The binder covered a largely helical patch of L-rhamnose mutarotase from Sphingopyxis, where aromatic and small nonpolar side chains lay among charged residues and a proline-bearing loop. It was a nanobody, numbered here sequentially rather than by an antibody scheme.

Target: MRARAVYLLDLRDADLAQEYADWHRPGRVPPAVLSDIRTAGIVGMEIFHSGNRLAMVVETREDGNLNCLRPGPETRAWEACMDAYQQPLSGAPMAVKWQPTNCIFNLSDHEN

Starting binder: EVQLVESGGGLVQAGGSLRLSCVASGIDVRRSMMAWYRQPPGNERDWVATIARKVTSYADSVKGRFTVSRDNAKNTLYLQMNSLEPEDTATYYCWDIHSSIWGQGTLVTVSS

All structures and binding outcomes here were computer predictions, not measurements. Each variant added mutations to the incumbent, the best binder so far.

## Variant 1

Met33Ile/Lys54Arg/Ile97Phe/His98Gln altered all three binding loops. Met33 had packed against target Trp23, Trp78 and Cys81, Lys54 against target Leu16 and Glu19, and Ile97 against target Pro30, Ala77 and Trp78; His98 had only grazed the target's loop. The mutations were predicted to make the binder less sticky. Arg54 formed a salt bridge with target Glu19 but left Leu16, and binder Ser100 lost its hydrogen bond to target Glu74, losses that perhaps outweighed the new charge pair.

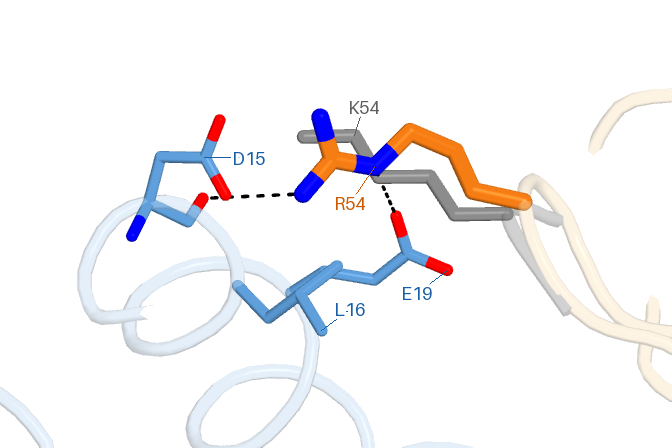
Lys54Arg beside target Asp15, Leu16 and Glu19, with the old side chain gray, the new one orange and target residues blue. The close-ups each come from a single predicted structure, whose polar contacts are dashed; the text follows the consensus of the predictions, so the two can differ.

## Variant 2

Met33Ile/Val55Ser/His98Ala was examined next. Met33 had rested on the target's tryptophans, Val55 on target Ala84 and Tyr85, and His98 on very little. Predicted binding was greatly diminished, and no reliable pose emerged. Putting polar serine against a nonpolar patch was one possible cause.

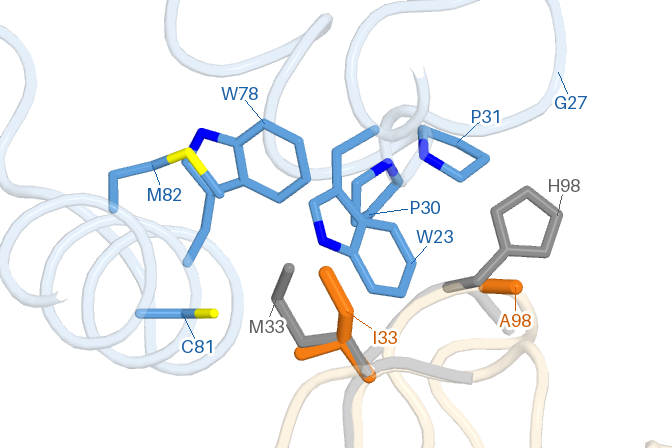
Met33Ile and His98Ala, laid onto the incumbent's pose, near target Trp23, Pro30, Trp78 and Cys81.

## Variant 3

In Thr50Ile/Lys54Tyr/Ser57Arg/Ile97Asp, Thr50 had touched target Cys81, Ser57 had hydrogen-bonded to the backbone of target Ala80, and Lys54 and Ile97 held their starting contacts. With these swapped in, the design was expected to bind much like the incumbent, which stayed. The pose shifted: Asp97 made little contact, while binder framework residues 45 to 47 engaged target Arg76, possibly compensating.

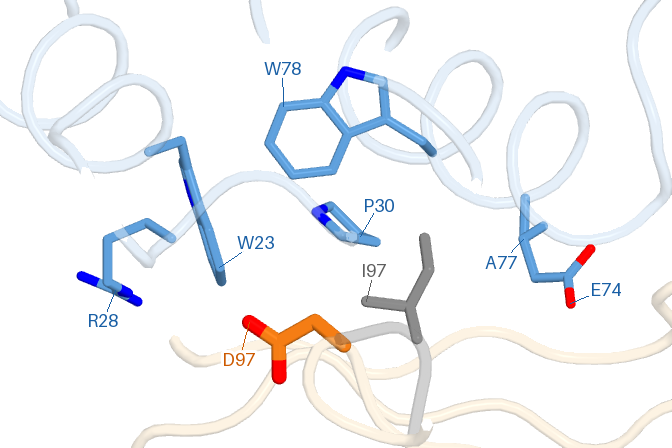
Ile97Asp near target Pro30, Ala77 and Trp78.

## Variant 4

Arg31Gln/Met33Gln/Ala52Ser/Val55Ile replaced Arg31, which had brushed target Trp23 and Arg28; Met33 and Ala52, both packed on that tryptophan; and Val55, on target Ala84 and Tyr85. Affinity was estimated to be lower than the incumbent's. In a shifted pose, Gln33 and Ser52 both hydrogen-bonded to target Tyr85, but position 33 no longer packed on target Trp78 or Cys81. Polar bonds may have been poor payment for that nonpolar packing.

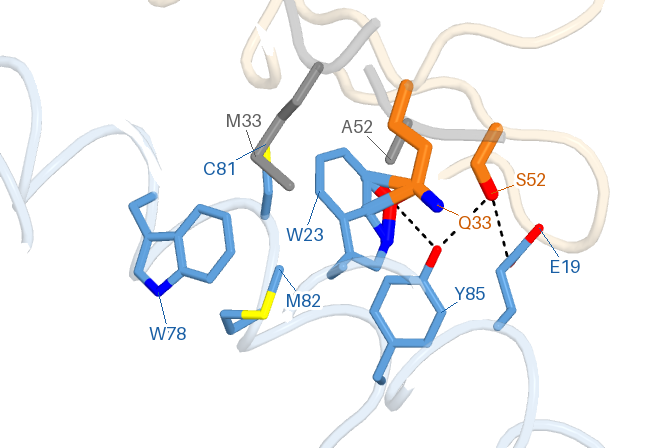
Met33Gln and Ala52Ser among target Glu19, Trp23, Trp78 and Tyr85.

## Variant 5

Lys54Ser/Val55Ile/Ser57Ile changed only CDR2, where Lys54 had reached target Asp15, Leu16 and Glu19, Val55 target Ala84 and Tyr85, and Ser57 the backbone of target Ala80. The trio made the modelled binder stickier, and it became the incumbent. Ser54 hydrogen-bonded to target Glu19, Ile55 kept valine's partners, and Ile57 packed on target Ala80. Binder Arg53 also gained a salt bridge to target Asp22 and packing on Trp23, suggesting a better-seated loop.

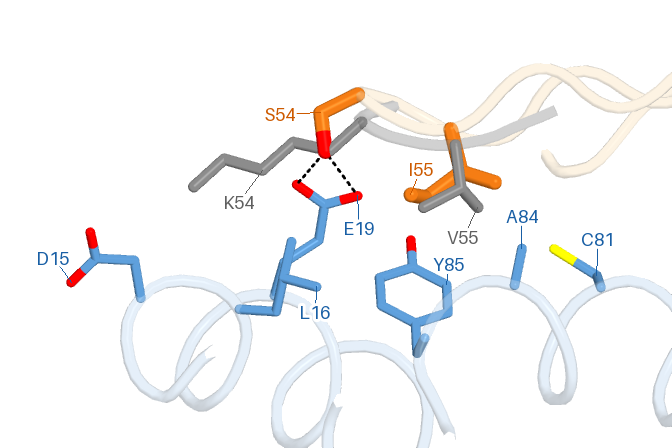
Val55Ile and Lys54Ser beside target Glu19, Ala84 and Tyr85.

## Variant 6

Next came Ile57Thr/Ile97Leu/His98Gln. In the new incumbent, Ile57 had touched target Ala80 and Ile97 target Glu74 and Ala77, while His98 had bonded to the backbone of target Gly27 and packed on Arg28, Pro30 and Pro31. Computed binding was diminished. Thr57 moved to target Ala84, Leu97 lay on target Pro30, Ala77 and Trp78, and Gln98 retained only target Arg28. Reduced contact with the target's loop may have contributed.

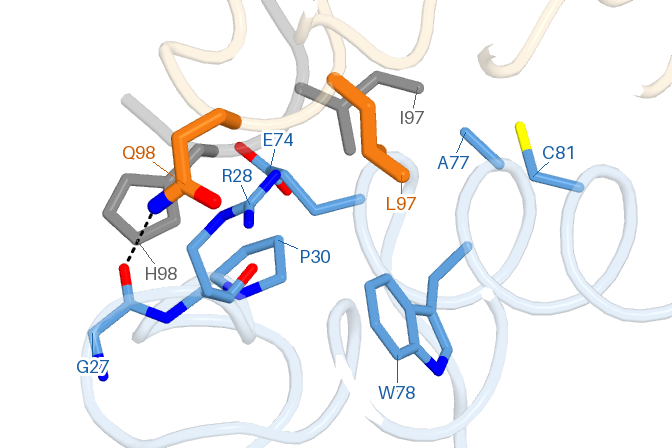
His98Gln and Ile97Leu near target Gly27, Arg28, Pro30 and Trp78.

## Variant 7

Arg31Lys/Ala52Gly/Ser100Leu replaced Arg31, whose backbone had bonded to target Arg28 despite their like charges; Ala52, on target Trp23; and Ser100, hydrogen-bonded to target Glu74. The result was a far weaker predicted binder that could not be placed with confidence. Glycine lacks alanine's methyl group and leucine's side chain cannot hydrogen-bond, so either could have removed an anchor.

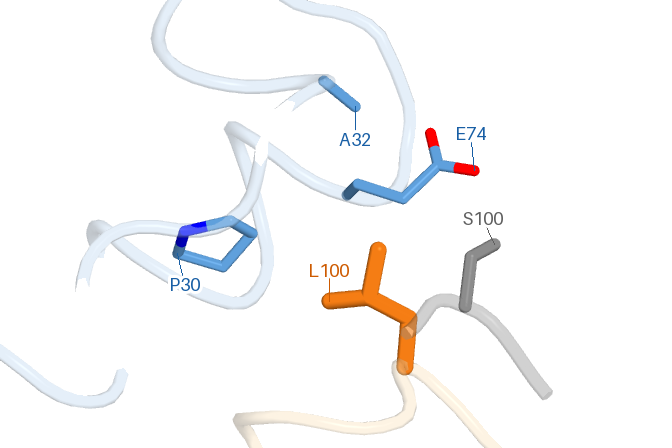
Ser100Leu near target Pro30, Ala32 and Glu74.

## Variant 8

Before Arg31Lys/Ile55Pro/Ile57Val, Arg31 had sat beside target Arg28, Ile55 on target Ala84 and Tyr85, and Ile57 on target Ala80. This variant's estimated affinity was far below the incumbent's. Lys31 lost target Arg28, Val57 moved to target Ala84, and binder His98 left target Pro30 and Pro31. Pro55 still packed, but its rigid backbone may have strained CDR2.

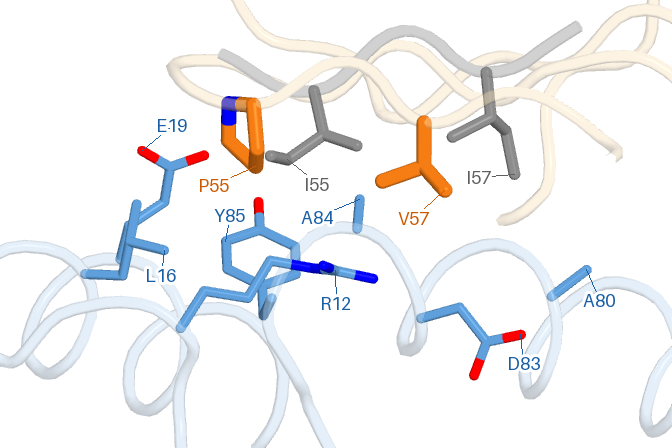
Ile55Pro and Ile57Val near target Leu16, Ala80, Ala84 and Tyr85.

## Variant 9

Arg31Asp/His98Gln/Ser100Asn changed Arg31, next to target Arg28; His98, spread over the target's loop; and Ser100, bonded to target Glu74. These mutations rendered the binder stickier in the prediction and were carried forward. Asp31 formed a salt bridge with target Arg28, Gln98 bonded to that arginine's backbone and packed on target Trp23, and Asn100 kept the bond to target Glu74. Turning repulsion into attraction was a plausible reason, although no mutation was tested alone.

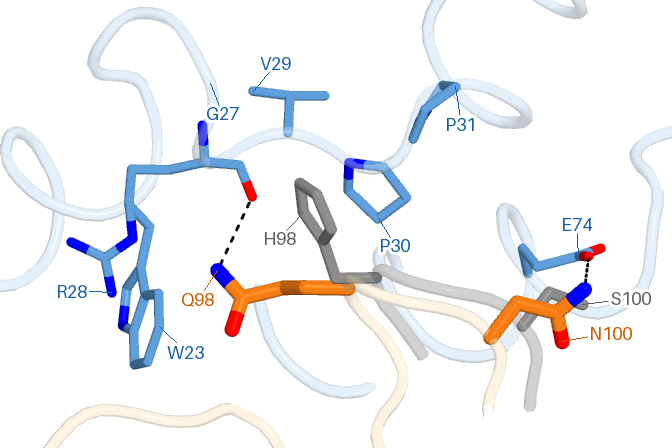
His98Gln and Ser100Asn near target Trp23, Arg28 and Glu74.

## Variant 10

Ser54Arg/Ile97Leu/Gln98Asn followed. Ser54 had bonded to target Glu19, Ile97 had touched target Ala77, and Gln98 had spanned target Trp23 and Arg28. Modelled binding fell sharply. The shorter Asn98 lost target Trp23 and binder Asn100 let go of target Glu74, which may have loosened CDR3. Arg54 again paired with target Glu19 without an overall gain.

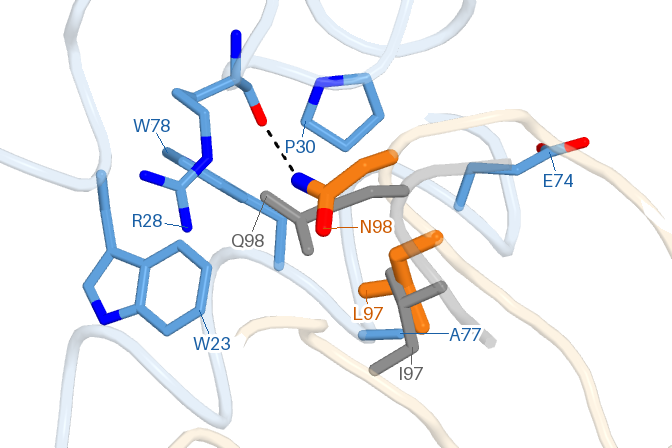
Gln98Asn and Ile97Leu near target Trp23, Arg28 and Ala77.

## Variant 11

In Asp31Glu/Ser32Asp/Ala52Pro, Asp31 had paired with target Arg28, Ser32 had skimmed target Trp23, and Ala52 had packed on that ring while its backbone bonded to target Tyr85. The swaps gave a much weaker computed binder. Glu31 kept the salt bridge, and Pro52 packed on target Trp23, Cys81 and Tyr85 but lost the backbone bond. Proline has no amide hydrogen to donate, a possible explanation.

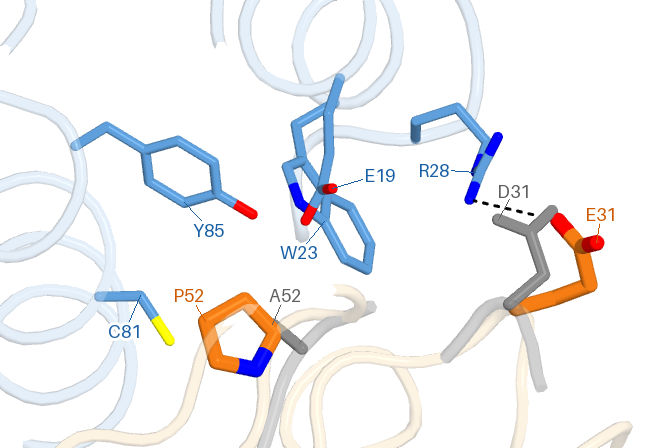
Ala52Pro and Asp31Glu near target Trp23, Arg28, Cys81 and Tyr85.

## Variant 12

Ser32Gln/Ala52Lys/Ser54Ala altered the lightly engaged Ser32, Ala52 between target Trp23 and Tyr85, and Ser54 on target Glu19. Affinity was estimated to be far lower than the incumbent's, with no dependable pose. Lysine was probably too long for alanine's site, and Ala54 had no hydroxyl to offer the target's glutamate.

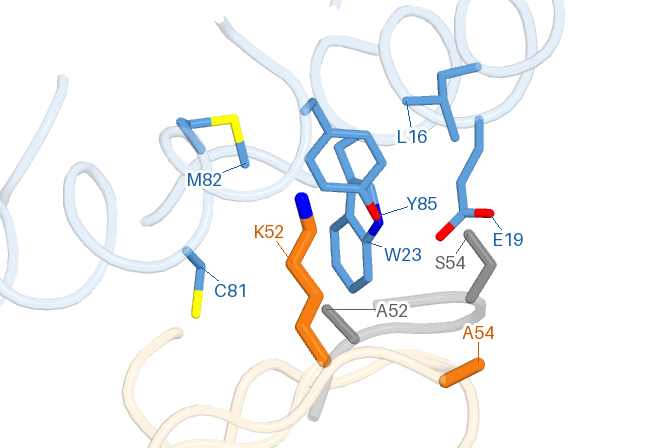
Ala52Lys and Ser54Ala near target Glu19, Trp23 and Tyr85.

## Variant 13

With Ser32Trp/Ala52Pro/Ile57Val/Trp95Phe, the outgoing residues were Ser32 and Ala52 by target Trp23, Ile57 on target Ala80, and Trp95 on target Glu74 and Ala77. The set left the binder far less sticky in the model. Trp32 added almost no contact, Pro52 lost both target Trp23 and the bond to Tyr85, Val57 moved to target Ala84, and the smaller Phe95 scarcely reached the target. Several supports seemed to weaken together.

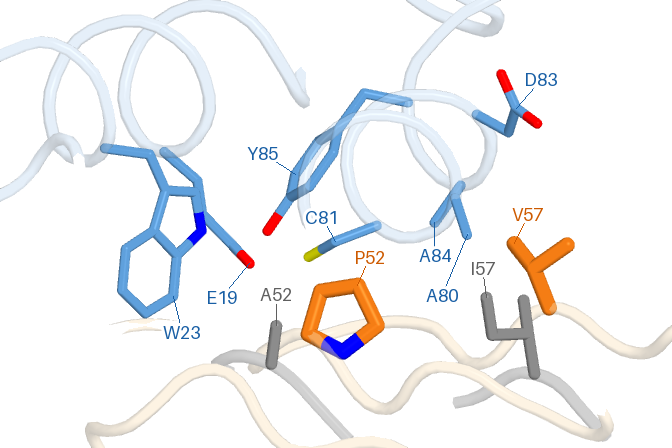
Ala52Pro and Ile57Val near target Trp23, Ala80, Ala84 and Tyr85.

## Variant 14

Ser32Asp/Ala52Thr/Ile55Thr was then examined. Ser32 and Ala52 had flanked target Trp23, and Ile55 had covered target Cys81, Ala84 and Tyr85. Predicted binding dropped steeply, and the pose was uncertain. Branched threonine may have crowded position 52 while making position 55 too polar.

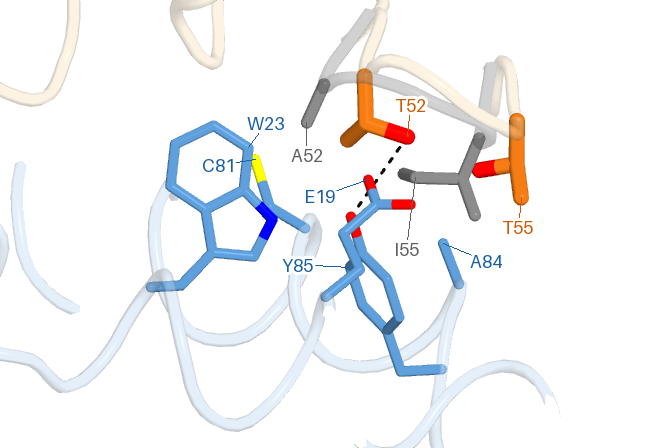
Ala52Thr and Ile55Thr near target Trp23, Cys81, Ala84 and Tyr85.

## Variant 15

Ser32Gln/Ala52Arg/Arg53Tyr/Ile97Ser replaced Ser32 and Ala52 by target Trp23, Arg53 in its salt bridge with target Asp22, and Ile97 on target Ala77. The design ended up a far weaker predicted binder, without a trustworthy pose. Bulk at position 52 and loss of the charge pair were both plausible causes.

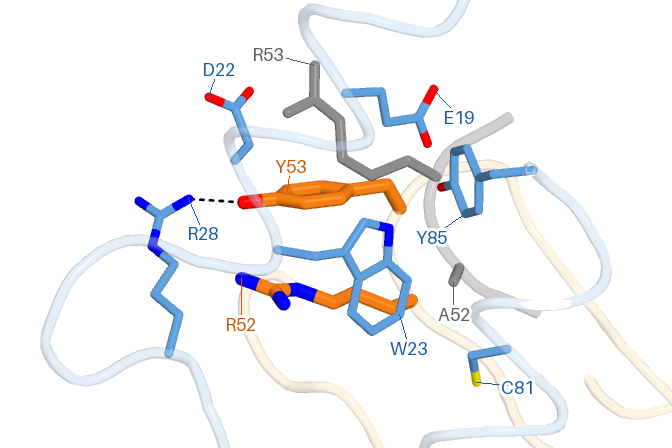
Ala52Arg and Arg53Tyr near target Glu19, Asp22, Trp23 and Tyr85.

## Variant 16

Before Ser32Gln/Met33Ile/Ile97Leu/Ser99Arg, Ser32 had grazed target Trp23, Met33 had packed on target Trp23, Trp78 and Cys81, Ile97 had touched target Ala77, and Ser99 had lacked a steady partner. Estimated affinity was higher than the incumbent's, so the mutations were kept. Ile33 preserved methionine's contacts, Leu97 spread across target Pro30, Glu74, Ala77 and Trp78, and Gln32 and Arg99 made little or no contact. Broader packing may have helped, but Met33Ile and Ile97Leu had each appeared in losing variants, so any benefit probably depended on context.

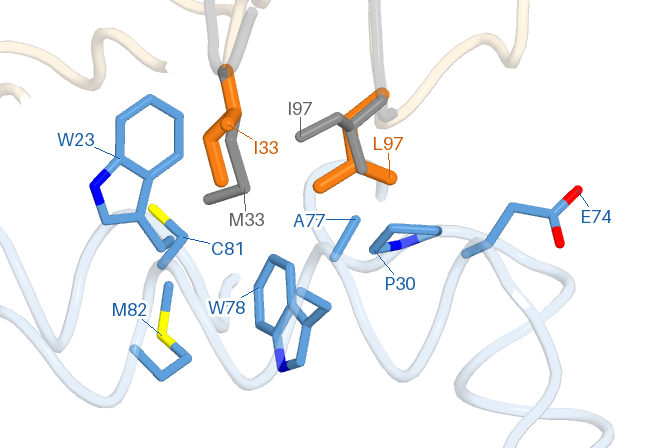
Met33Ile and Ile97Leu among target Trp23, Pro30, Trp78 and Cys81.

## The final design and its target

The best design combined the mutations of variants 5, 9 and 16. It had a confidently modelled interface and was predicted to bind far better than the starting binder.

Final binder: EVQLVESGGGLVQAGGSLRLSCVASGIDVRDQIMAWYRQPPGNERDWVATIARSITIYADSVKGRFTVSRDNAKNTLYLQMNSLEPEDTATYYCWDLQRNIWGQGTLVTVSS

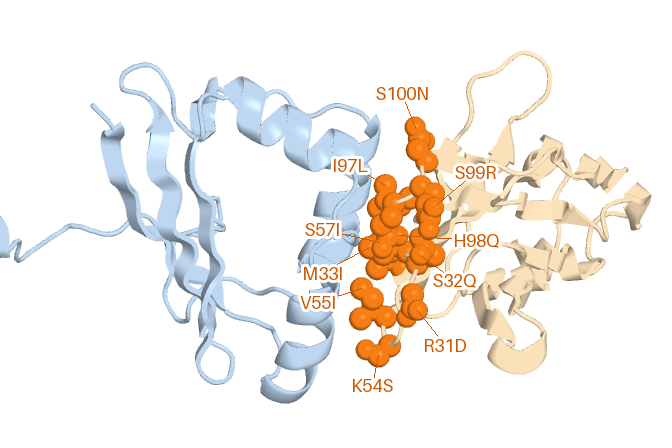
The whole final complex, with the target pale blue, the binder pale orange and side chains that differ from the start as orange spheres.

Because mutations came in groups, preferences at single positions remained inferences. The predictions favored a nonpolar core: binder Ile33 on target Trp23, Trp78 and Cys81, Ile55 on target Tyr85, and Trp95 and Leu97 around target Ala77. Binder position 52 seemed to need alanine, small enough to sit against target Trp23 while its backbone bonded to Tyr85; every variant that replaced it fared worse.

Around that core, the predictions favored matched polar partners: binder Asp31 for target Arg28, Arg53 for target Asp22, Ser54 for target Glu19, Gln98 for the backbone of target Arg28, and Ser100 or Asn100 for target Glu74. They argued against a positive charge at binder position 31, arginine at 54, polar side chains at 33 or 55, and proline at 52 or 55.